# Reading a nanobody interface on a response regulatory domain

The starting design is a 113-residue nanobody that sits against a helical patch of a response regulatory domain-containing protein from Alphaproteobacteria.

Target sequence: MRDLIRSSYTSKVLHPVMPQTRKILVVEDNDFVRMQIVRYLIDAGYEVIEATDGSSAQEVLSSQVALIVLDVRMTPIDGFEFIKIVRGRDTRIPIILVTGDQNPDLLNEASKWNVSAVLMKPVHKDRLVKMVERAIGQTEKIR

Starting nanobody: QVQLQESGGGLVQPGGSLRLSCAASGTTISSRDLGWYRQAPGKERELVASINSGGLTAYAESVEGRFTISRDNVKNTLYLQMNSLKPEDTAMYYCRDYNSDSWGQGTQVTVSS

This is the structural model for those sequences.
Amino acid sequence: MRDLIRSSYTSKVLHPVMPQTRKILVVEDNDFVRMQIVRYLIDAGYEVIEATDGSSAQEVLSSQVALIVLDVRMTPIDGFEFIKIVRGRDTRIPIILVTGDQNPDLLNEASKWNVSAVLMKPVHKDRLVKMVERAIGQTEKIR
Amino acid sequence: QVQLQESGGGLVQPGGSLRLSCAASGTTISSRDLGWYRQAPGKERELVASINSGGLTAYAESVEGRFTISRDNVKNTLYLQMNSLKPEDTAMYYCRDYNSDSWGQGTQVTVSS
Repeated sequence: MRDLIRSSYTSKVLHPVMPQTRKILVVEDNDFVRMQIVRYLIDAGYEVIEATDGSSAQEVLSSQVALIVLDVRMTPIDGFEFIKIVRGRDTRIPIILVTGDQNPDLLNEASKWNVSAVLMKPVHKDRLVKMVERAIGQTEKIR
Repeated sequence: QVQLQESGGGLVQPGGSLRLSCAASGTTISSRDLGWYRQAPGKERELVASINSGGLTAYAESVEGRFTISRDNVKNTLYLQMNSLKPEDTAMYYCRDYNSDSWGQGTQVTVSS
């Protein structure tokens, strides 16, 4: 037990490669869309934490969350209000926005808050999984 | 105008099986986003099974492995096969077409202890 913890935890291993649980927080008030997104991510090998709004999302957000998939249009707290809260805590966590709205102002706001990607509904498995892998990979490169 | 009618509910013993049907009119179901919901007394309505336009199925954790959603394009009917029923599955069951935001009237499932 102690030796396993040391090998996974200490800097004595020059390039420690320790698999971390890759948890994705999915924040989506539409139950059908959320169920489909969760299924795509589980099938791709991720653990998923679900939230139906920005308030419940804040309660479950933790350092274990590697990426957030977030619906822009939510009630009572809209997606950008949640992004502002997240960026106040951690400016690096990748966020993928999901939207049914093709609004130029959305792209400007997403850029302002350093959102990693914007995905149009309907959500397709291959596009979502590629965006997630890319966003997580880019965050790891910056570190 | 999309209309949905559920049937196949009833009283069943724990461990039993039922198949619910949702007959559709005013549209064909072959390329639609569809779901089965349930509402138990004193609880919020919840989505238990879904099938999207591409045929991908997904389930609530509480019914995974016991319930199967499917559609029959010839009969224009959505199904929910419910196996290994538990008292906790007692609820009014509804089908929904997401594309038109249409609901059926519901069919009661009662699993007696």

Every structure and outcome here is predicted, and none is measured. Numbering runs sequentially along each chain, without an antibody scheme.

The target's F32 is surrounded by binder residues D33 (CDR1), L47 (framework), S50 and N52 (CDR2), and Y98 (CDR3). Binder Y37 and Y98 hydrogen-bond to target D31, while S50 and N52 do the same to target Q36. Binder L47 also meets target D31 and M35, binder A58 rests against target M35 and R39, and binder L56 lies on target Y40. All changes below are to the binder.

## L34G and R96G

Before we order L34G with R96G, do they hurt binding? Yes, predicted binding suffers badly.

L34 in CDR1 only grazes target F32, and R96 in CDR3 only grazes target D31, yet with two glycines the binder has no reliable placement. Losing these side chains may loosen the structure supporting the binding face.

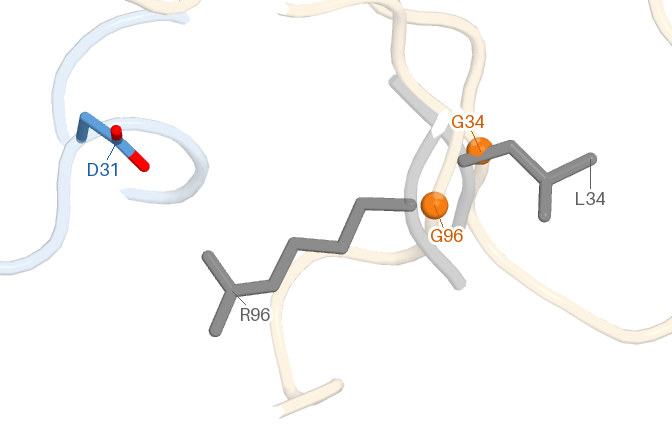
R96G and L34G overlaid on the earlier pose near target D31, with old side chains gray, new ones orange and target residues blue. In every panel, a dashed line is a polar contact in that particular model; a bond that most other predictions lack is treated as absent in the text.

## N52S and Y59D

Is the N52S, Y59D variant a stronger binder? No, it is predicted to be far weaker.

N52 touches target F32 and hydrogen-bonds to Q36, while Y59, also in CDR2, brushes target M35. The variant has no dependable docking. Serine may be too short to replace the amide, though the new charge at 59 could also matter.

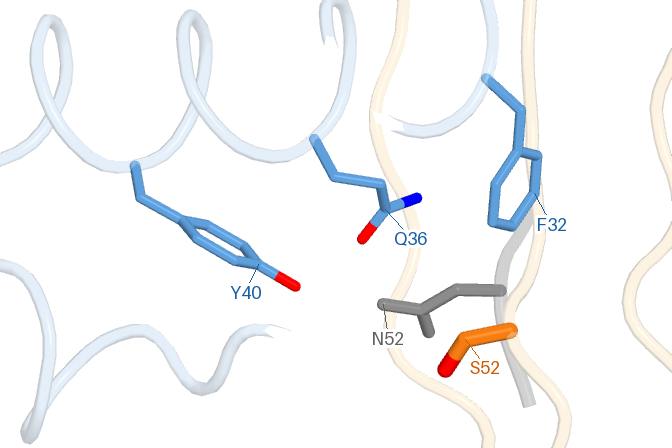
N52S with target F32, Q36 and Y40.

## L56Y and Y98M

Is L56Y with Y98M better, worse or the same as the running best? Far worse, by prediction.

L56 lies on target Y40, and Y98 reaches both target D31 and F32. Their replacements cannot be placed with confidence. Methionine lacks a ring to set against F32, and tyrosine may crowd position 56.

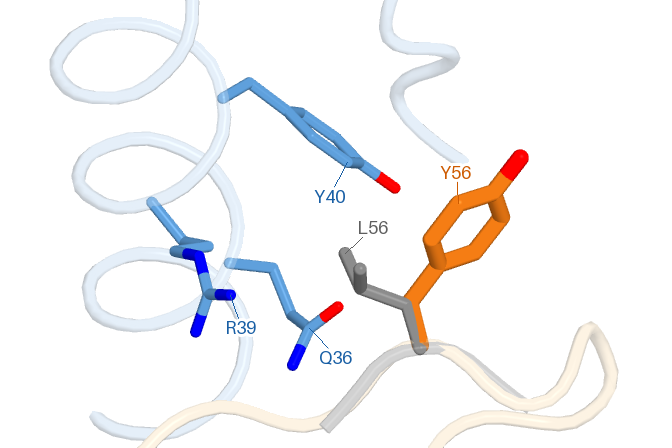
L56Y overlaid on the earlier pose, with target Q36, R39 and Y40.

## S50R and T57S

Would ordering S50R with T57S cost us binding? Yes, the predicted loss is large.

Little S50 fits against target F32 and bonds to Q36, whereas T57 hardly reaches target R39. No clear binding arrangement survives. A long, charged arginine probably fits poorly in the middle of this interface.

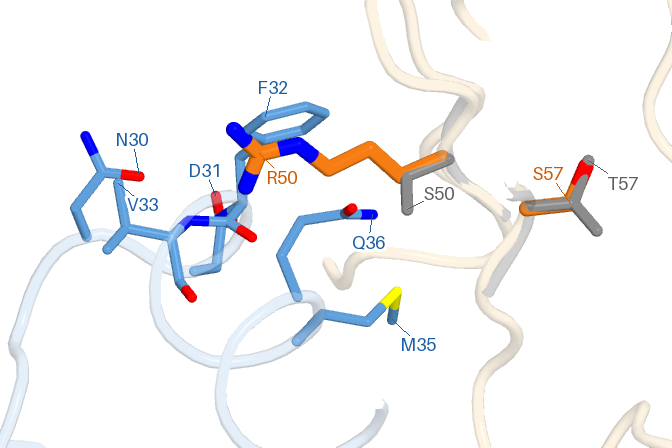
S50R and T57S overlaid on the earlier pose, with target residues including F32, M35 and Q36.

## S50R and I51V

Does S50R with I51V make a stronger binder? No, a much weaker one is predicted.

I51 has only a glancing contact with target F32, and valine trims it modestly. The docking again becomes uncertain, so suspicion falls on the shared arginine, although it is never tried alone.

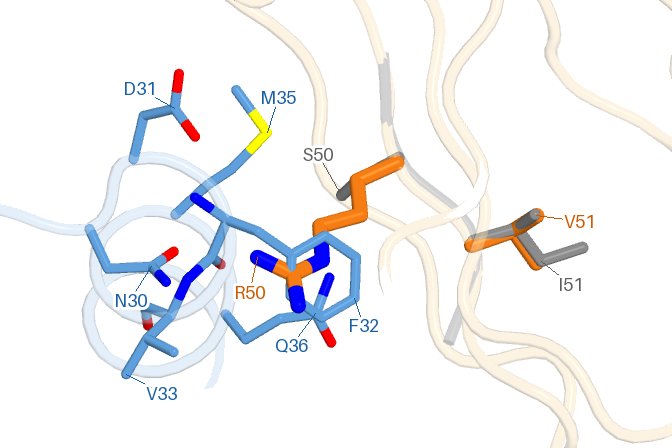
S50R and I51V overlaid on the earlier pose, with target residues including F32, M35 and Q36.

## D33F and I51T

Where does D33F with I51T stand against the running best? Far below it in predicted binding.

D33 lies against target F32, so we might expect phenylalanine to pair ring with ring. Instead, no convincing complex forms. There may be no room for that ring, or polar threonine may weaken the packing beneath CDR2.

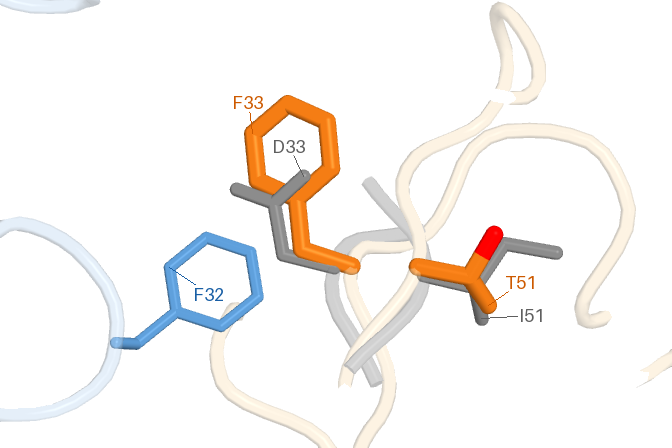
D33F and I51T overlaid on the earlier pose, with target F32.

## T28I and S31I

Before T28I and S31I go on the order sheet, do they harm binding? Yes, severely in the prediction.

Neither CDR1 residue touches the target consistently, yet with two isoleucines the binder loses its defined position. The contacts do not explain this result.

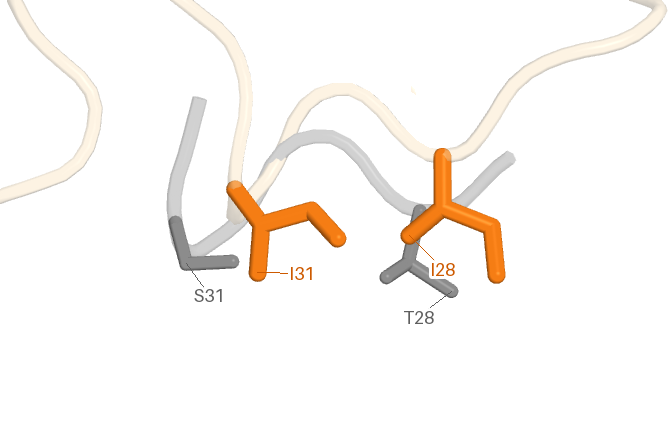
T28I and S31I, with no target residue close enough to draw.

## I51L and Y98S

Is the I51L, Y98S variant stronger? No, its computed binding is far weaker.

I51 just skims target F32, but Y98 presses against it and bonds to target D31. The variant finds no trustworthy fit. Serine keeps a hydroxyl, but probably has neither the reach nor the surface to replace tyrosine.

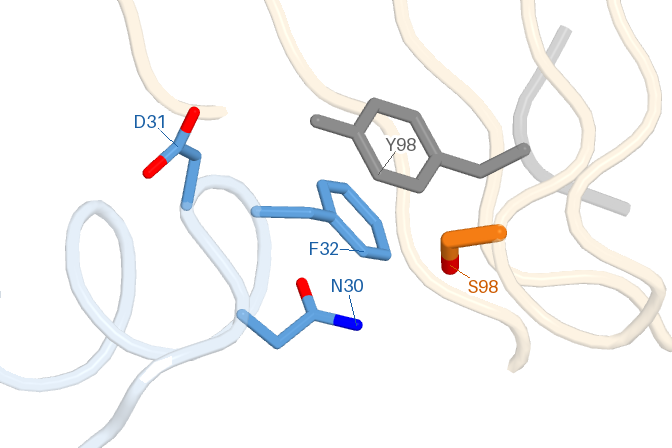
Y98S with target N30, D31 and F32.

## I51V and N52Q

Better, worse or the same for I51V with N52Q? Much worse, as modelled.

Both changes look mild, yet the binding geometry becomes uncertain. Glutamine keeps the amide that N52 offers target Q36, but an extra carbon may misplace it. Valine at 51 could share the blame.

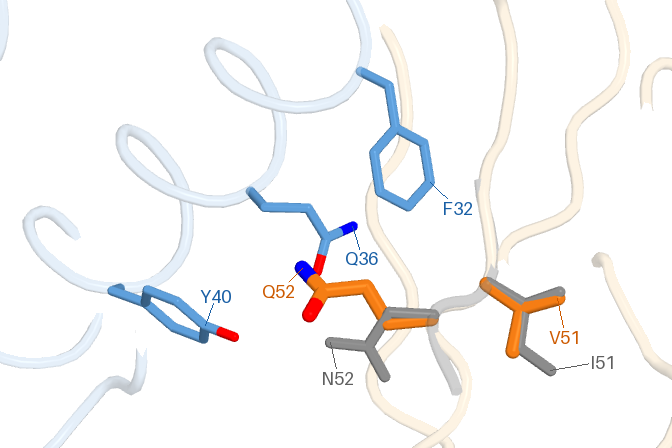
N52Q and I51V overlaid on the earlier pose, with target F32, Q36 and Y40.

## L56V and Y98F

Before we order L56V with Y98F, do they hurt binding? No, they are predicted to help greatly.

Where L56 leans on target Y40, V56 makes a backbone hydrogen bond to target Q36. The shorter side chain may let CDR2 settle closer to the helix. F98 gives up tyrosine's hydrogen bond to target D31 but stays against F32, suggesting that the ring matters more than the hydroxyl.

We cannot divide the credit between these changes. Both carry forward as the new running best.

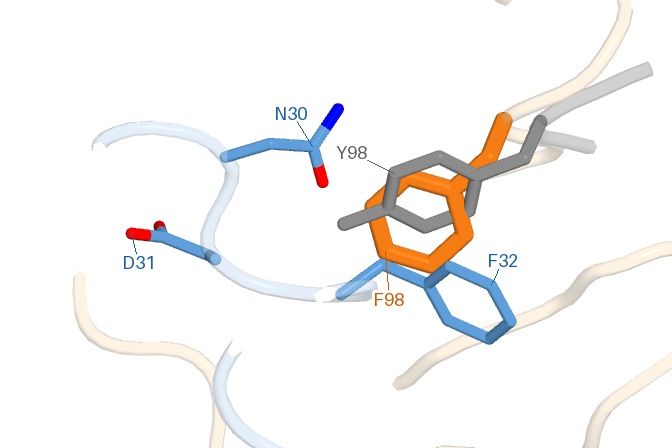
Y98F with target N30, D31 and F32.

## S50L and Y59S

Is S50L with Y59S a stronger binder? No, it is expected to be far weaker.

Leucine cannot reproduce the hydrogen bond from S50 to target Q36, and serine removes the ring at 59 that skirts target M35 and R39. Either loss might explain why no settled docking emerges.

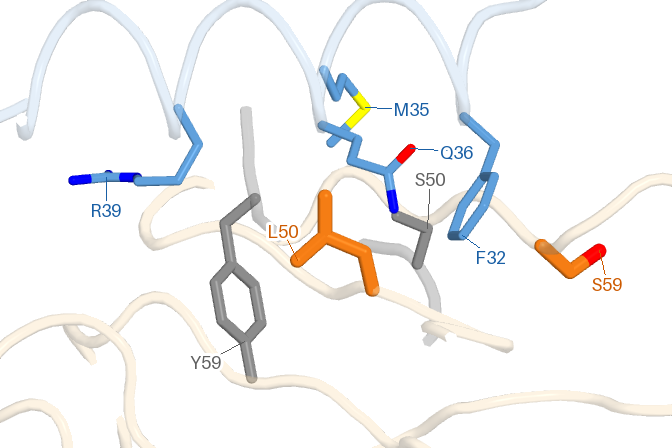
S50L and Y59S with target F32, M35, Q36 and R39.

## S50N and N52V

Does S50N with N52V beat, match or trail the running best? It trails far behind in predicted binding.

S50 and N52 both contact target F32 and bond to Q36, and N52 now bonds to target Y40 too. The variant has no secure placement. Asparagine keeps position 50 polar, but valine's side chain cannot hydrogen-bond, making it a plausible cause.

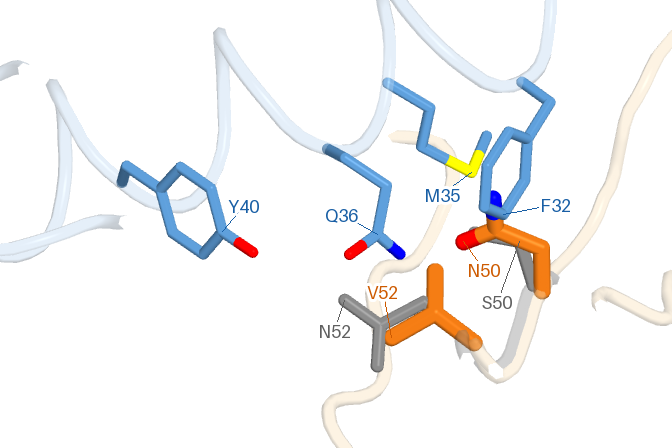
N52V and S50N overlaid on the earlier pose, with target F32, M35, Q36 and Y40.

## S50N and Y59W

Would ordering S50N with Y59W cost us binding? No, predicted binding improves.

N50 keeps serine's contact with target F32 and its hydrogen bond to Q36. It adds a bond to the F32 backbone and nestles against target M35 and Q36, plausibly because an amide reaches farther and offers more bonding options. Where Y59 only brushes the target, W59 rests on R39, and a broad indole suits an arginine neighbour. Binder A58 also gains contact with target Q36.

Neither change is tested alone, and both enter the running best. Since asparagine can work at 50, N52V looks more suspect in the previous variant.

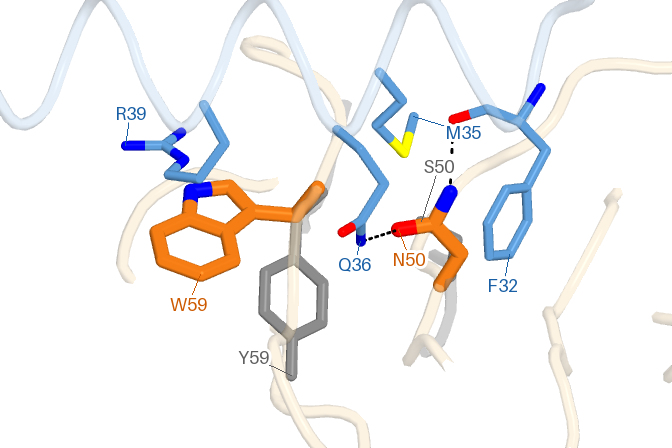
S50N and Y59W with target F32, M35, Q36 and R39.

## D33Y and I51Y

Do D33Y and I51Y strengthen binding? No, modelled binding is much weaker.

D33 sits against target F32, with I51 at the fringe of that contact. With two tyrosines, the binder's position is unresolved. As with D33F, crowding is plausible, but both variants also alter I51.

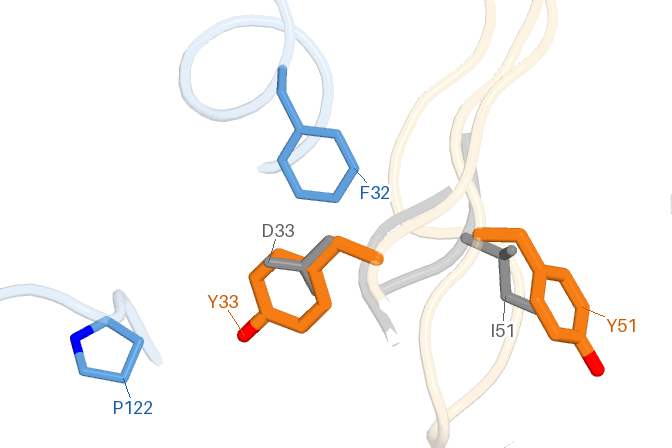
D33Y and I51Y overlaid on the earlier pose, with target F32 and P122.

## N50S and A58L

Is N50S with A58L better, worse or the same? Far worse, according to the prediction.

The variant surrenders the amide that bonds to target F32 and Q36, and enlarges an alanine tucked against target M35, Q36 and R39. No reliable complex results. Earlier designs dock with serine at 50, so crowding by leucine seems likely to contribute.

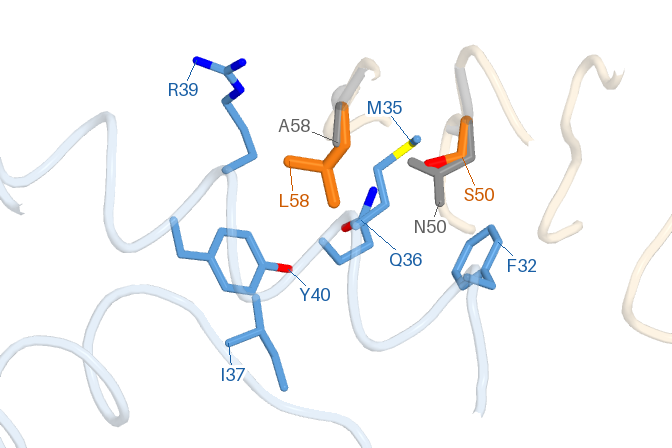
A58L and N50S overlaid on the earlier pose, with target residues including F32, M35, Q36 and R39.

## N50L and N52Q

If we order N50L with N52Q, does binding suffer? Yes, the computed drop is large.

L50 still touches target F32 and M35 but loses the hydrogen bonds to Q36 and the F32 backbone. Q52 keeps its contact with target F32 and its bonds to Q36 and Y40, but no longer sits snugly against Q36. Binder V56 loses its backbone bond to Q36, and A58 loses its contact there as well. The interface appears to loosen around this one target glutamine.

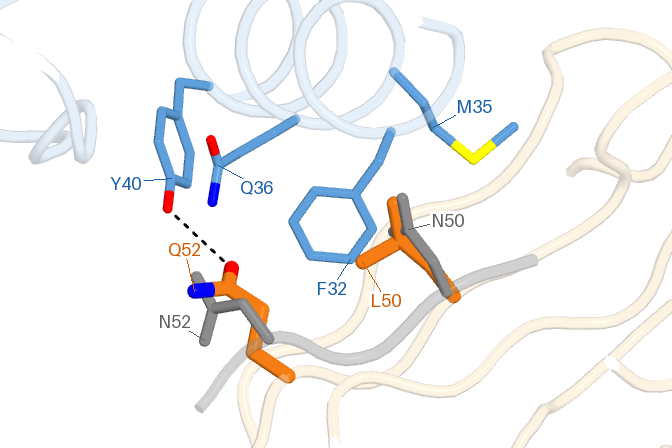
N50L and N52Q with target F32, M35, Q36 and Y40.

## N50I and R96S

Is the N50I, R96S variant a stronger binder? No, it is predicted to be much weaker.

Isoleucine cannot supply N50's hydrogen bonds to target F32 and Q36, and serine removes a positive charge on the outskirts of target D31. Either could account for the lack of a well-defined fit.

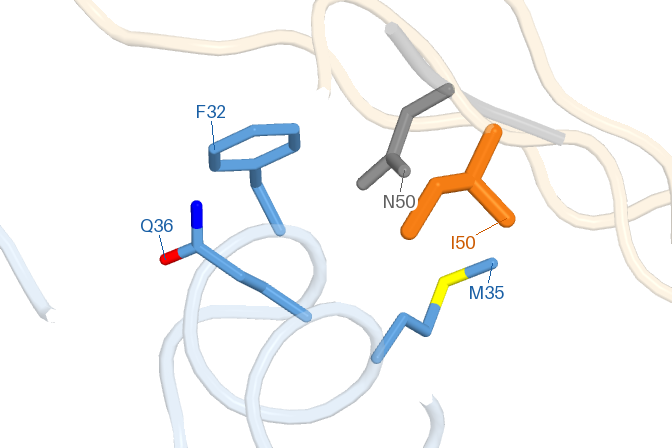
N50I with target F32, M35 and Q36.

## What this target asks of a binder

The best design overall carries S50N, L56V, Y59W and Y98F. Its predicted binding is far better than the starting design's, with moderate confidence in the modelled interface.

Final nanobody: QVQLQESGGGLVQPGGSLRLSCAASGTTISSRDLGWYRQAPGKERELVANINSGGVTAWAESVEGRFTISRDNVKNTLYLQMNSLKPEDTAMYYCRDFNSDSWGQGTQVTVSS

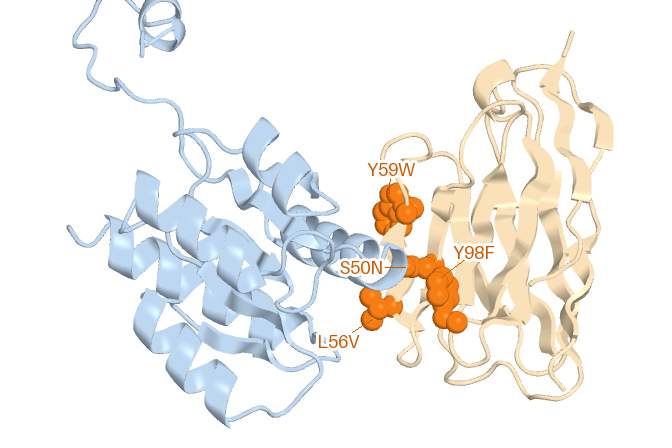
The whole final complex, with the target pale blue, the binder pale orange and side chains that differ from the start as orange spheres.

The predictions favor a binder that surrounds target F32 and hydrogen-bonds to Q36. Binder D33 and an aromatic F98 flank the target's ring. Asparagines at 50 and 52 engage both residues, with N52 also bonding to target Y40. A compact V56 adds a backbone bond to Q36 and, in the final design, lies against Y40.

Around that centre, they favor a small A58 against the helix and a large aromatic W59 on target R39, which also forms a salt bridge with binder E64. Elsewhere in the framework, Y37 bonds to target D31, and L47 covers target D31 and M35.

They disfavor arginine or aliphatic side chains at 50, replacing N52, adding bulk at 33 or 58, and losing the ring at 59 or 98. Variants that disturb L34, I51 or R96, or put isoleucines at 28 and 31, also fare badly despite little direct contact. Because every variant pairs two changes, each single-position preference remains an inference.